# Nanobody swaps against an MPN domain-containing protein

Target, an MPN domain-containing protein from Chloroflexota: MSFQKTISDQILLPIKIQRRLLAELINHSLEDDPNESCGLLLGTGDDADELHRMSNIADKPISRFTMDSDELLKAQEKVNKTKREFVAIYHSHTFTQGYPSKTDIKNAVAVASIATRHVIVSLVEKTRPVVRAFSINGDSVVTELVIETDGEPYRASD

Starting nanobody binder, numbered sequentially along its chain: EVQLVESGGGLVQPGGSLRLSCAASGFNFNLPAMSWVRQAPGKGLEWVAVIFQIFGFTDYVDSVKGRFTISRDNAKKSLYLQMNSLRAEDTAVYYCARGSVEHGAKSPAFDVRGQGTLVTVSS

Predicted complex (target, then binder):
């Protein structure tokens, strides 16, 4: 039925991330290595224009991330004052490829009541970070998003 | 005028369940974080749970994790707390609050709360 496919079709839309934000996201992830980095991309709709680094307070930060609730509150207050939106969550995988793990999917579904965008930086090859983006909905359906930067699709194949 | 009205409290046996509701009016319910806080007899306010606008993230005080679930319905301007596996130490007046509380006993986080609804867990 095409209506069920329409529910999934939003996941083919791009996420727009400026090159300077991709660079900052990668820099944050390399700085925190071997711990996973995490944070927020802010902007409007699917267009991110600000990156907000968050502390990873997970018990095992090498393989998990947990954002601090006090930092989330401050970020939400800032967003409300500036009338921006949360576009995506990002985190790094320091020793694995950039697809969401089973734990990532469970946690995304458990903490979010609607589909969310996730940007994952893989540092499995430290000299060639790979950035991928996904939508994860409440039924644990993961769909990869196309990352667009400053008018061009991002290509991580180098 | 900003109003928060809690309901759903009552007497329940240990191991039982209750669902608290909070009806909000007088502000844009979609923007702020929303919280449940509670006050046990003779004690100060304790933060219980928060739900953020940001992707619907939630967090809970450790003593209720796995037992309580906070949720919101923006269309109905309502906040909920599903409480399962209730224990005697959950006995308190529960308040719906606009804003969030910091982890721990001391929180500056909310600027408006309702009148509260009493939950008594007793055999």
């Amino acid at each position: 039925m095409s209506f069920q496919k329409t529910i999934s079709d939003q996941i083919l839309l791009p996420i727009k991330i400026q090159r300077r934000l991709l660079a900052e996201l990668i820099n944050h992830s390399l700085e925190d290595d071997p711990n996973e980095s995490c944070g927020l991309l802010l902007g409007t709709g699917d267009d991110a224009d600000e990156l907000h680094r968050m502390s990873n307070i997970a018990d095992k930060p090498i393989s998990r991330f947990t954002m601090d609730s006090d930092e989330l509150l401050k970020a939400q207050e800032k967003v409300n004052k500036t009338k921006r939106e949360f576009v995506a969550i990002y985190h790094s995988h320091t020793f694995t490829q950039g697809y969401p793990s089973k734990t990532d999917i469970k946690n995304a579904v458990a903490v979010a009541s609607i589909a969310t965008r996730h940007v994952i930086v893989s540092l499995v090859e430290k000299t060639r970070p790979v950035v991928r983006a996904f939508s994860i909905n409440g039924d644990s359906v993961v769909t990869e998003l196309v990352i667009e930067t400053d008018g061009e699709p991002y290509r991580a194949s180098d | 005028e900003v109003q928060l009205v809690e309901s759903g409290g009552g007497l329940v046996q240990p191991g039982g369940s209750l669902r608290l509701s909070c009806a909000a009016s007088g502000f844009n319910f979609n923007l702020p974080a929303m919280s449940w806080v509670r006050q046990a007899p003779g004690k100060g306010l304790e933060w219980v749970a928060v739900i953020f606008q940001i992707f619907g993230f939630t967090d809970y005080v450790d003593s209720v994790k796995g037992r309580f679930t906070i949720s919101r319905d923006n269309a109905k301007k309502s906040l909920y707390l599903q409480m399962n596996s209730l224990r005697a130490e959950d006995t308190a007046v529960y308040y719906c609050a606009r804003g969030s509380v910091e982890h721990g006993a001391k929180s500056p986080a909310f600027d408006v709360r309702g009148q509260g609804t009493l939950v008594t867990v007793s055999s």

Every structure and binding outcome here is computed, and none is measured.

## F55S/E102S

What do serines at these binder positions do?

Prediction: Binding is weaker, with no reliable pose. In the starting binder, F55 in CDR2 rests against target F86, A88, I89 and T116, while E102 in CDR3 sits beside target D70. Losing the ring may outweigh any relief of charge repulsion. The start remains the incumbent, the best design so far.

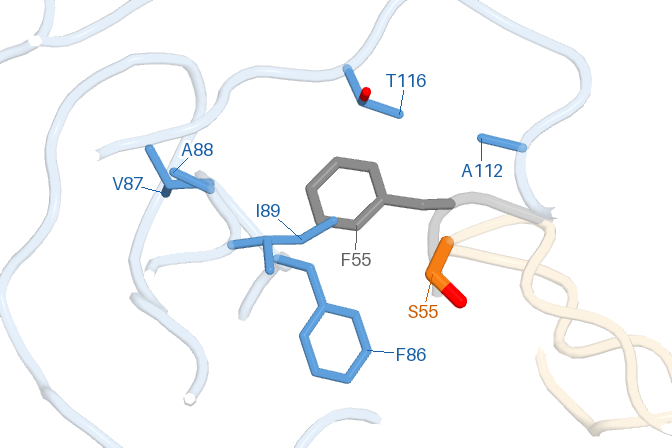
F55S overlaid on the earlier pose, with the old side chain gray, the new orange, and target F86, A88, I89 and T116 blue. In every panel, a dashed line is a polar contact in that particular model; some don't hold up in repeat predictions, and the text doesn't count them.

## F52V/F55H

Can valine and histidine replace two CDR2 phenylalanines?

Prediction: The pair is expected to hurt. Binder F52 lies against S69, L72 and L73 on a target helix. Shrinking it while making F55 more polar probably reduces hydrophobic burial, though the candidate cannot be placed confidently.

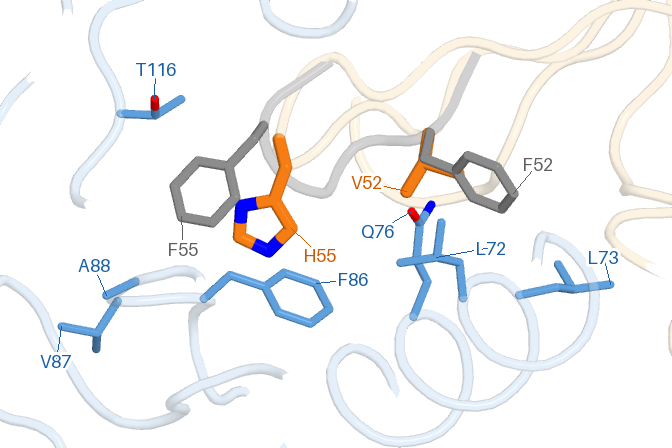
F52V/F55H on the earlier pose, near target L72, L73 and F86.

## F55S/D59Y

What if F55S comes with a tyrosine in CDR2?

Prediction: Modelled binding weakens. Binder D59 hydrogen-bonds to target S69 in the incumbent, so this candidate risks that bond along with the F55 contacts. No dependable pose emerges.

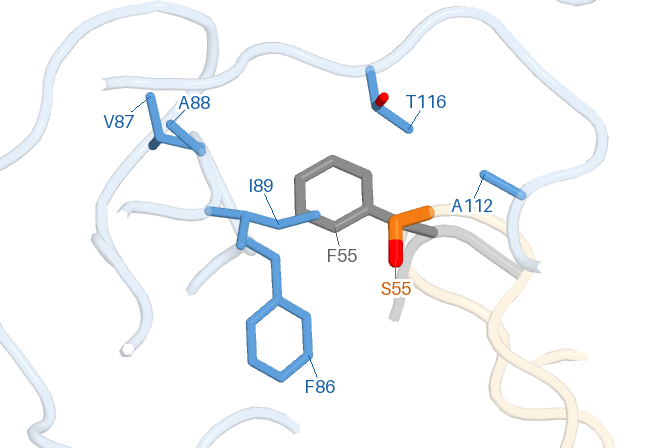
F55S on the earlier pose, near target F86, A88 and I89.

## I54D/E102R

How does the binder take a new CDR2 charge and a reversed CDR3 charge?

Prediction: These swaps should hurt, and the pose is unresolved. Arginine could complement target D70, but binder I54 nestles among target L40, L72 and F86, where burying aspartate is probably costly.

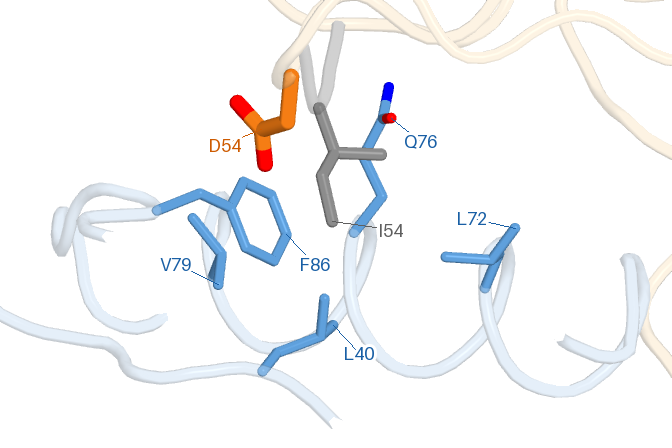
I54D on the earlier pose, near target L40, L72 and F86.

## L31N/G99P

What follows from asparagine in CDR1 and proline in CDR3?

Prediction: Binding is far stronger, and this candidate becomes the incumbent. Binder L31 made backbone hydrogen bonds to target Q76 and N80; N31 keeps the first and rests against N80. Binder P99 meets target L73, whereas glycine had no steady contact.

The pose shifts, bringing binder F57, V101 and A105 against target M67, L73 and S69, respectively, while binder S100 eases away from L73. Proline may stiffen the loop and add nonpolar surface, but neither swap is tested alone.

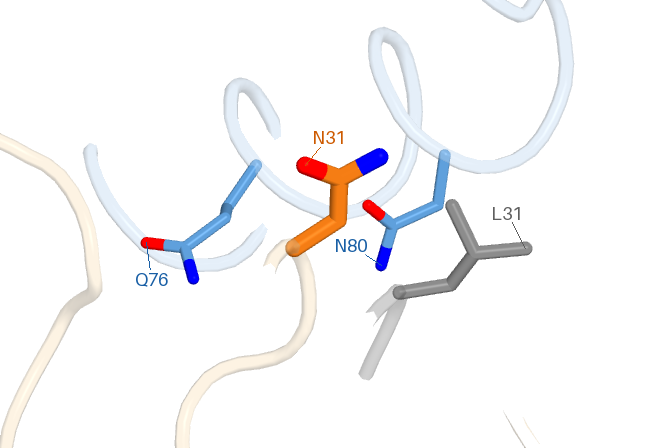
L31N beside target Q76 and N80.

## S100N/V101I

Do slightly larger CDR3 side chains matter?

Prediction: Binding is about unchanged, so the incumbent stays. Binder residue 100 only grazes target L73 as either serine or asparagine. Binder V101 touches target L73 and E77, while I101 touches K74 and E77, apparently an even trade.

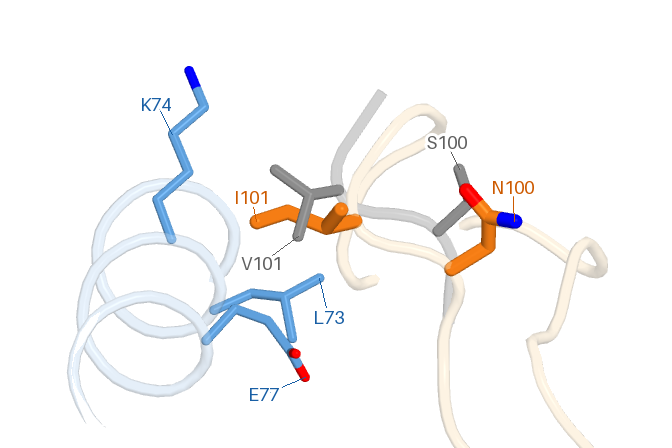
S100N/V101I beside target L73, K74 and E77.

## N31G/F52A

What does trimming side chains in CDR1 and CDR2 do?

Prediction: It is expected to hurt badly, leaving no credible pose. The incumbent's N31 contacts target Q76 and N80, and its F52 covers target S69, L72 and L73. Glycine and alanine probably leave much of that helix surface bare.

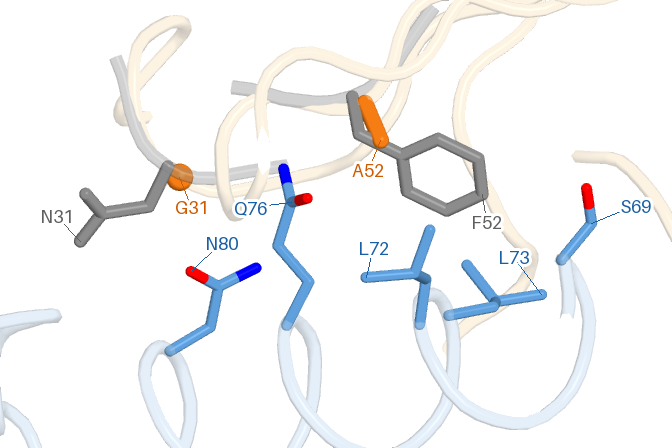
N31G/F52A on the earlier pose, near target L72, L73, Q76 and N80.

## F52M/D59P

How do methionine and proline fare in CDR2?

Prediction: Computed binding is much weaker, and placement is uncertain. Methionine is hydrophobic but lacks the flat ring that binder F52 lays on the helix. Proline cannot reproduce binder D59's hydrogen bond to target S69 and may distort the backbone.

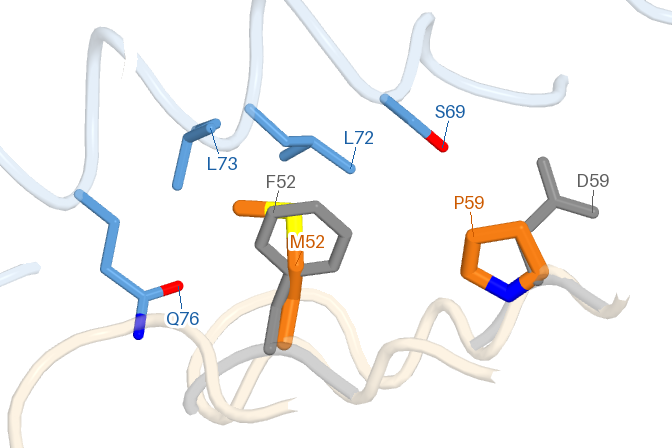
F52M/D59P on the earlier pose, near target S69, L72 and L73.

## F52R/F57W

What about arginine and tryptophan in CDR2?

Prediction: Together they should hurt severely. Binder F57 fits against target M67, L72 and I89, where tryptophan may be too bulky. Replacing binder F52 would also put a charge beside target L72 and L73. Without a trustworthy pose, both explanations are tentative.

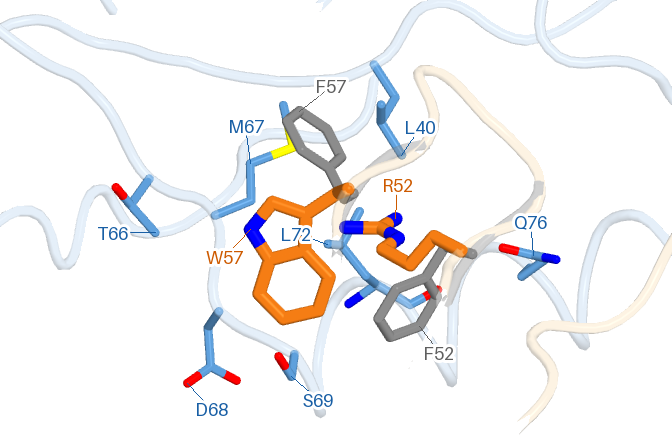
F52R/F57W on the earlier pose, near target M67, S69 and L72.

## P32N/F52S

What happens with small polar residues at binder positions 32 and 52?

Prediction: Binding becomes far weaker, with no settled pose. Binder P32 only brushes target Q76, E77 and N80, so it has little direct contact to lose. Removing the F52 ring from the target leucines seems the likelier cause.

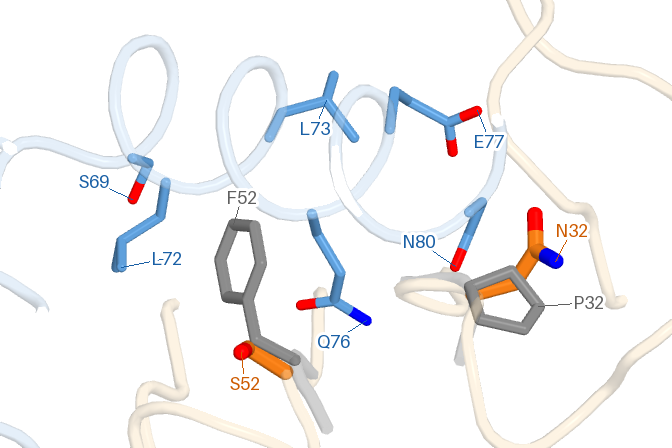
P32N/F52S on the earlier pose, near target L72, L73, Q76 and N80.

## P32N/A33Q

What if P32N is paired with a neighbouring glutamine in CDR1?

Prediction: This pair is expected to help, and both swaps join L31N/G99P in the incumbent. Binder P32 and A33 scarcely reached the target. Now N32 hydrogen-bonds to target Q76, while Q33 bonds to the backbone of target S69, leans on L73 and uses its own backbone to bond to Q76.

Binder N31 gives up its contacts with target Q76 and N80, and binder F52 leaves target L73. The new amides plausibly more than compensate by pairing with the helix's polar groups, though their separate shares are unknown.

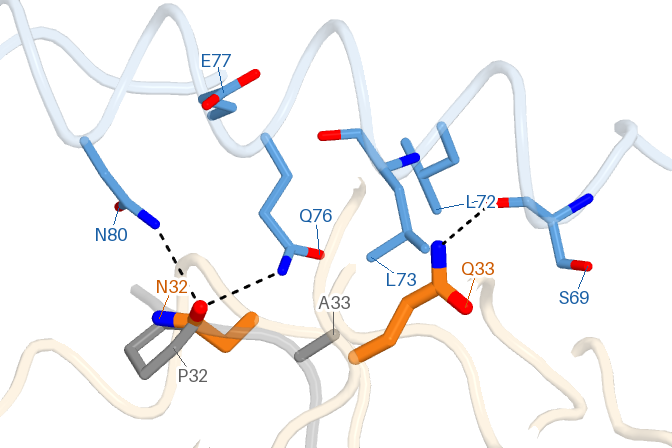
P32N/A33Q beside target S69, L73 and Q76.

## Q33A/F57L

What comes of restoring alanine at binder position 33 and placing leucine at 57?

Prediction: Binding is weaker than the incumbent's. A33 keeps the backbone bond to target Q76 but loses glutamine's hold on S69 and L73. Binder F57 lay along target F65, T66 and M67, whereas L57 meets S69 instead. Binder F52 regains target L73 and binder F55 reaches target L40, apparently too little to make up the difference.

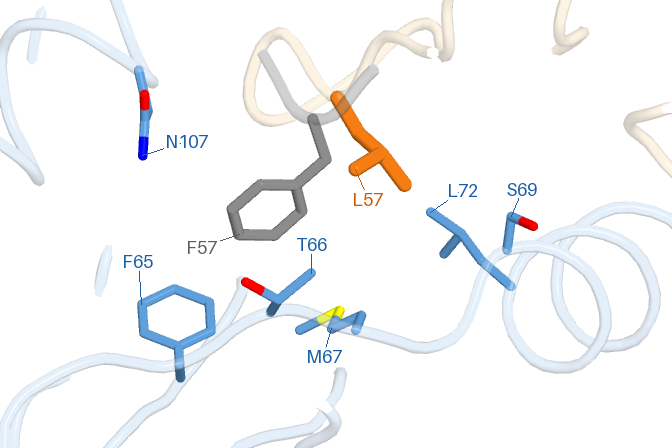
F57L beside target F65, T66, M67 and S69.

## P99K/V101I

How does CDR3 respond to lysine and isoleucine?

Prediction: Modelled binding weakens sharply. Binder K99 only skims target L73, which proline pressed against, and binder I101 keeps target L73 and E77 but loses K74. The pose moves and binder N32 and Q33 lose their hydrogen bonds, although binder F52 regains target L73 and binder D59 bonds to target S69. V101I was tolerated alongside S100N, which casts suspicion on lysine without isolating it.

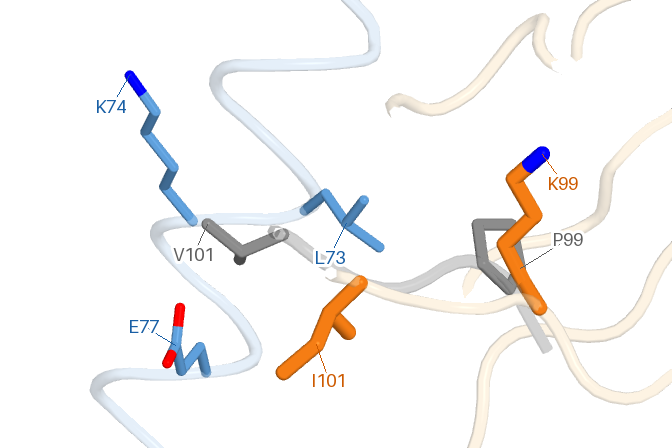
P99K/V101I beside target L73, K74 and E77.

## Q33Y/F55S

What if CDR1 gains a ring while CDR2 gives one up?

Prediction: The exchange should hurt greatly, and no clear pose is found. The incumbent's F55 sits among target F65, I89, D104, N107, A108 and H118, a space serine is unlikely to fill. Tyrosine may also disrupt binder Q33's bond to target S69.

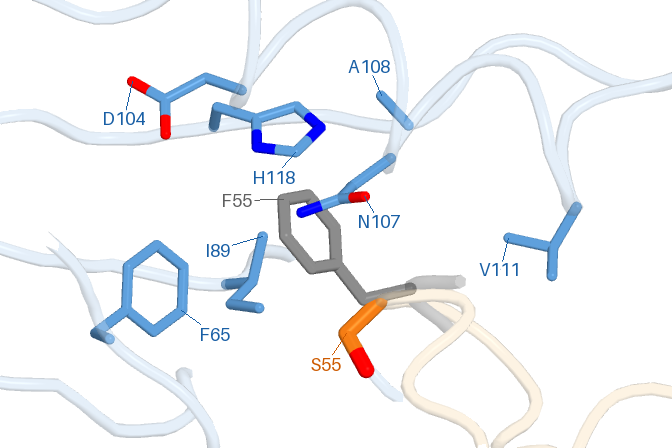
F55S on the earlier pose, near target F65, I89, N107 and H118.

## I54L/F57L

Can leucine stand in for two other hydrophobic CDR2 residues?

Prediction: Binding is much weaker, so the incumbent stays. Binder I54 contacts target F86, and binder F57 contacts target F65, T66 and M67. Shape may matter beyond hydrophobicity, but the candidate's pose is too uncertain for contacts to explain the loss.

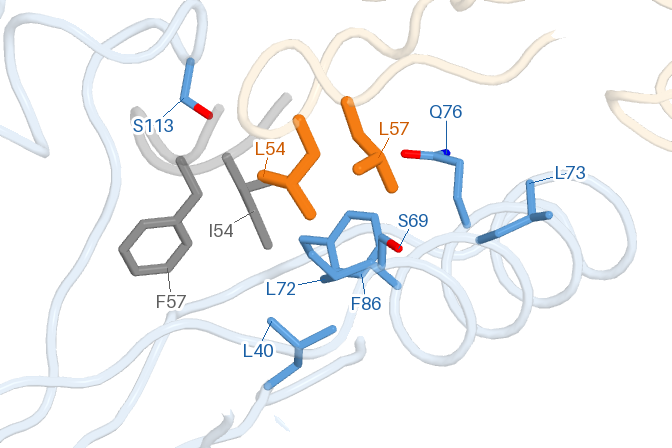
I54L/F57L with target L40, S69, L72 and F86.

## L31N/P32N/A33Q/G99P

The best design overall carries these four swaps. Its predicted binding is far stronger than the start's, with moderate confidence in the modelled interface.

Its sequence: EVQLVESGGGLVQPGGSLRLSCAASGFNFNNNQMSWVRQAPGKGLEWVAVIFQIFGFTDYVDSVKGRFTISRDNAKKSLYLQMNSLRAEDTAVYYCARPSVEHGAKSPAFDVRGQGTLVTVSS

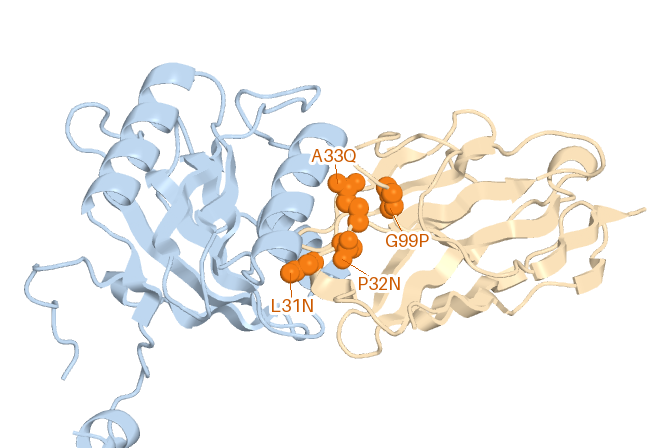
The whole final complex, with the target pale blue, the binder pale orange and the L31N/P32N/A33Q/G99P side chains as orange spheres.

Along the target helix, the predictions favor amides in CDR1 and compact nonpolar residues in CDR3. Binder N32 and Q33 supply hydrogen bonds to target Q76 and S69, while binder P99 and V101 cover target L73. Just past the helix, binder N31 bonds to the backbone of target R84.

In CDR2, they favor hydrophobic side chains of particular shapes: binder F52 against target L72, I54 against target F86, F55 in the pocket around target I89, and F57 along the target loop from F65 to M67.

They disfavor replacing those phenylalanines, even with other hydrophobic residues, and putting charge at binder positions 52, 54 or 99. Because every swap is tested with a partner, these preferences for single positions remain inferences.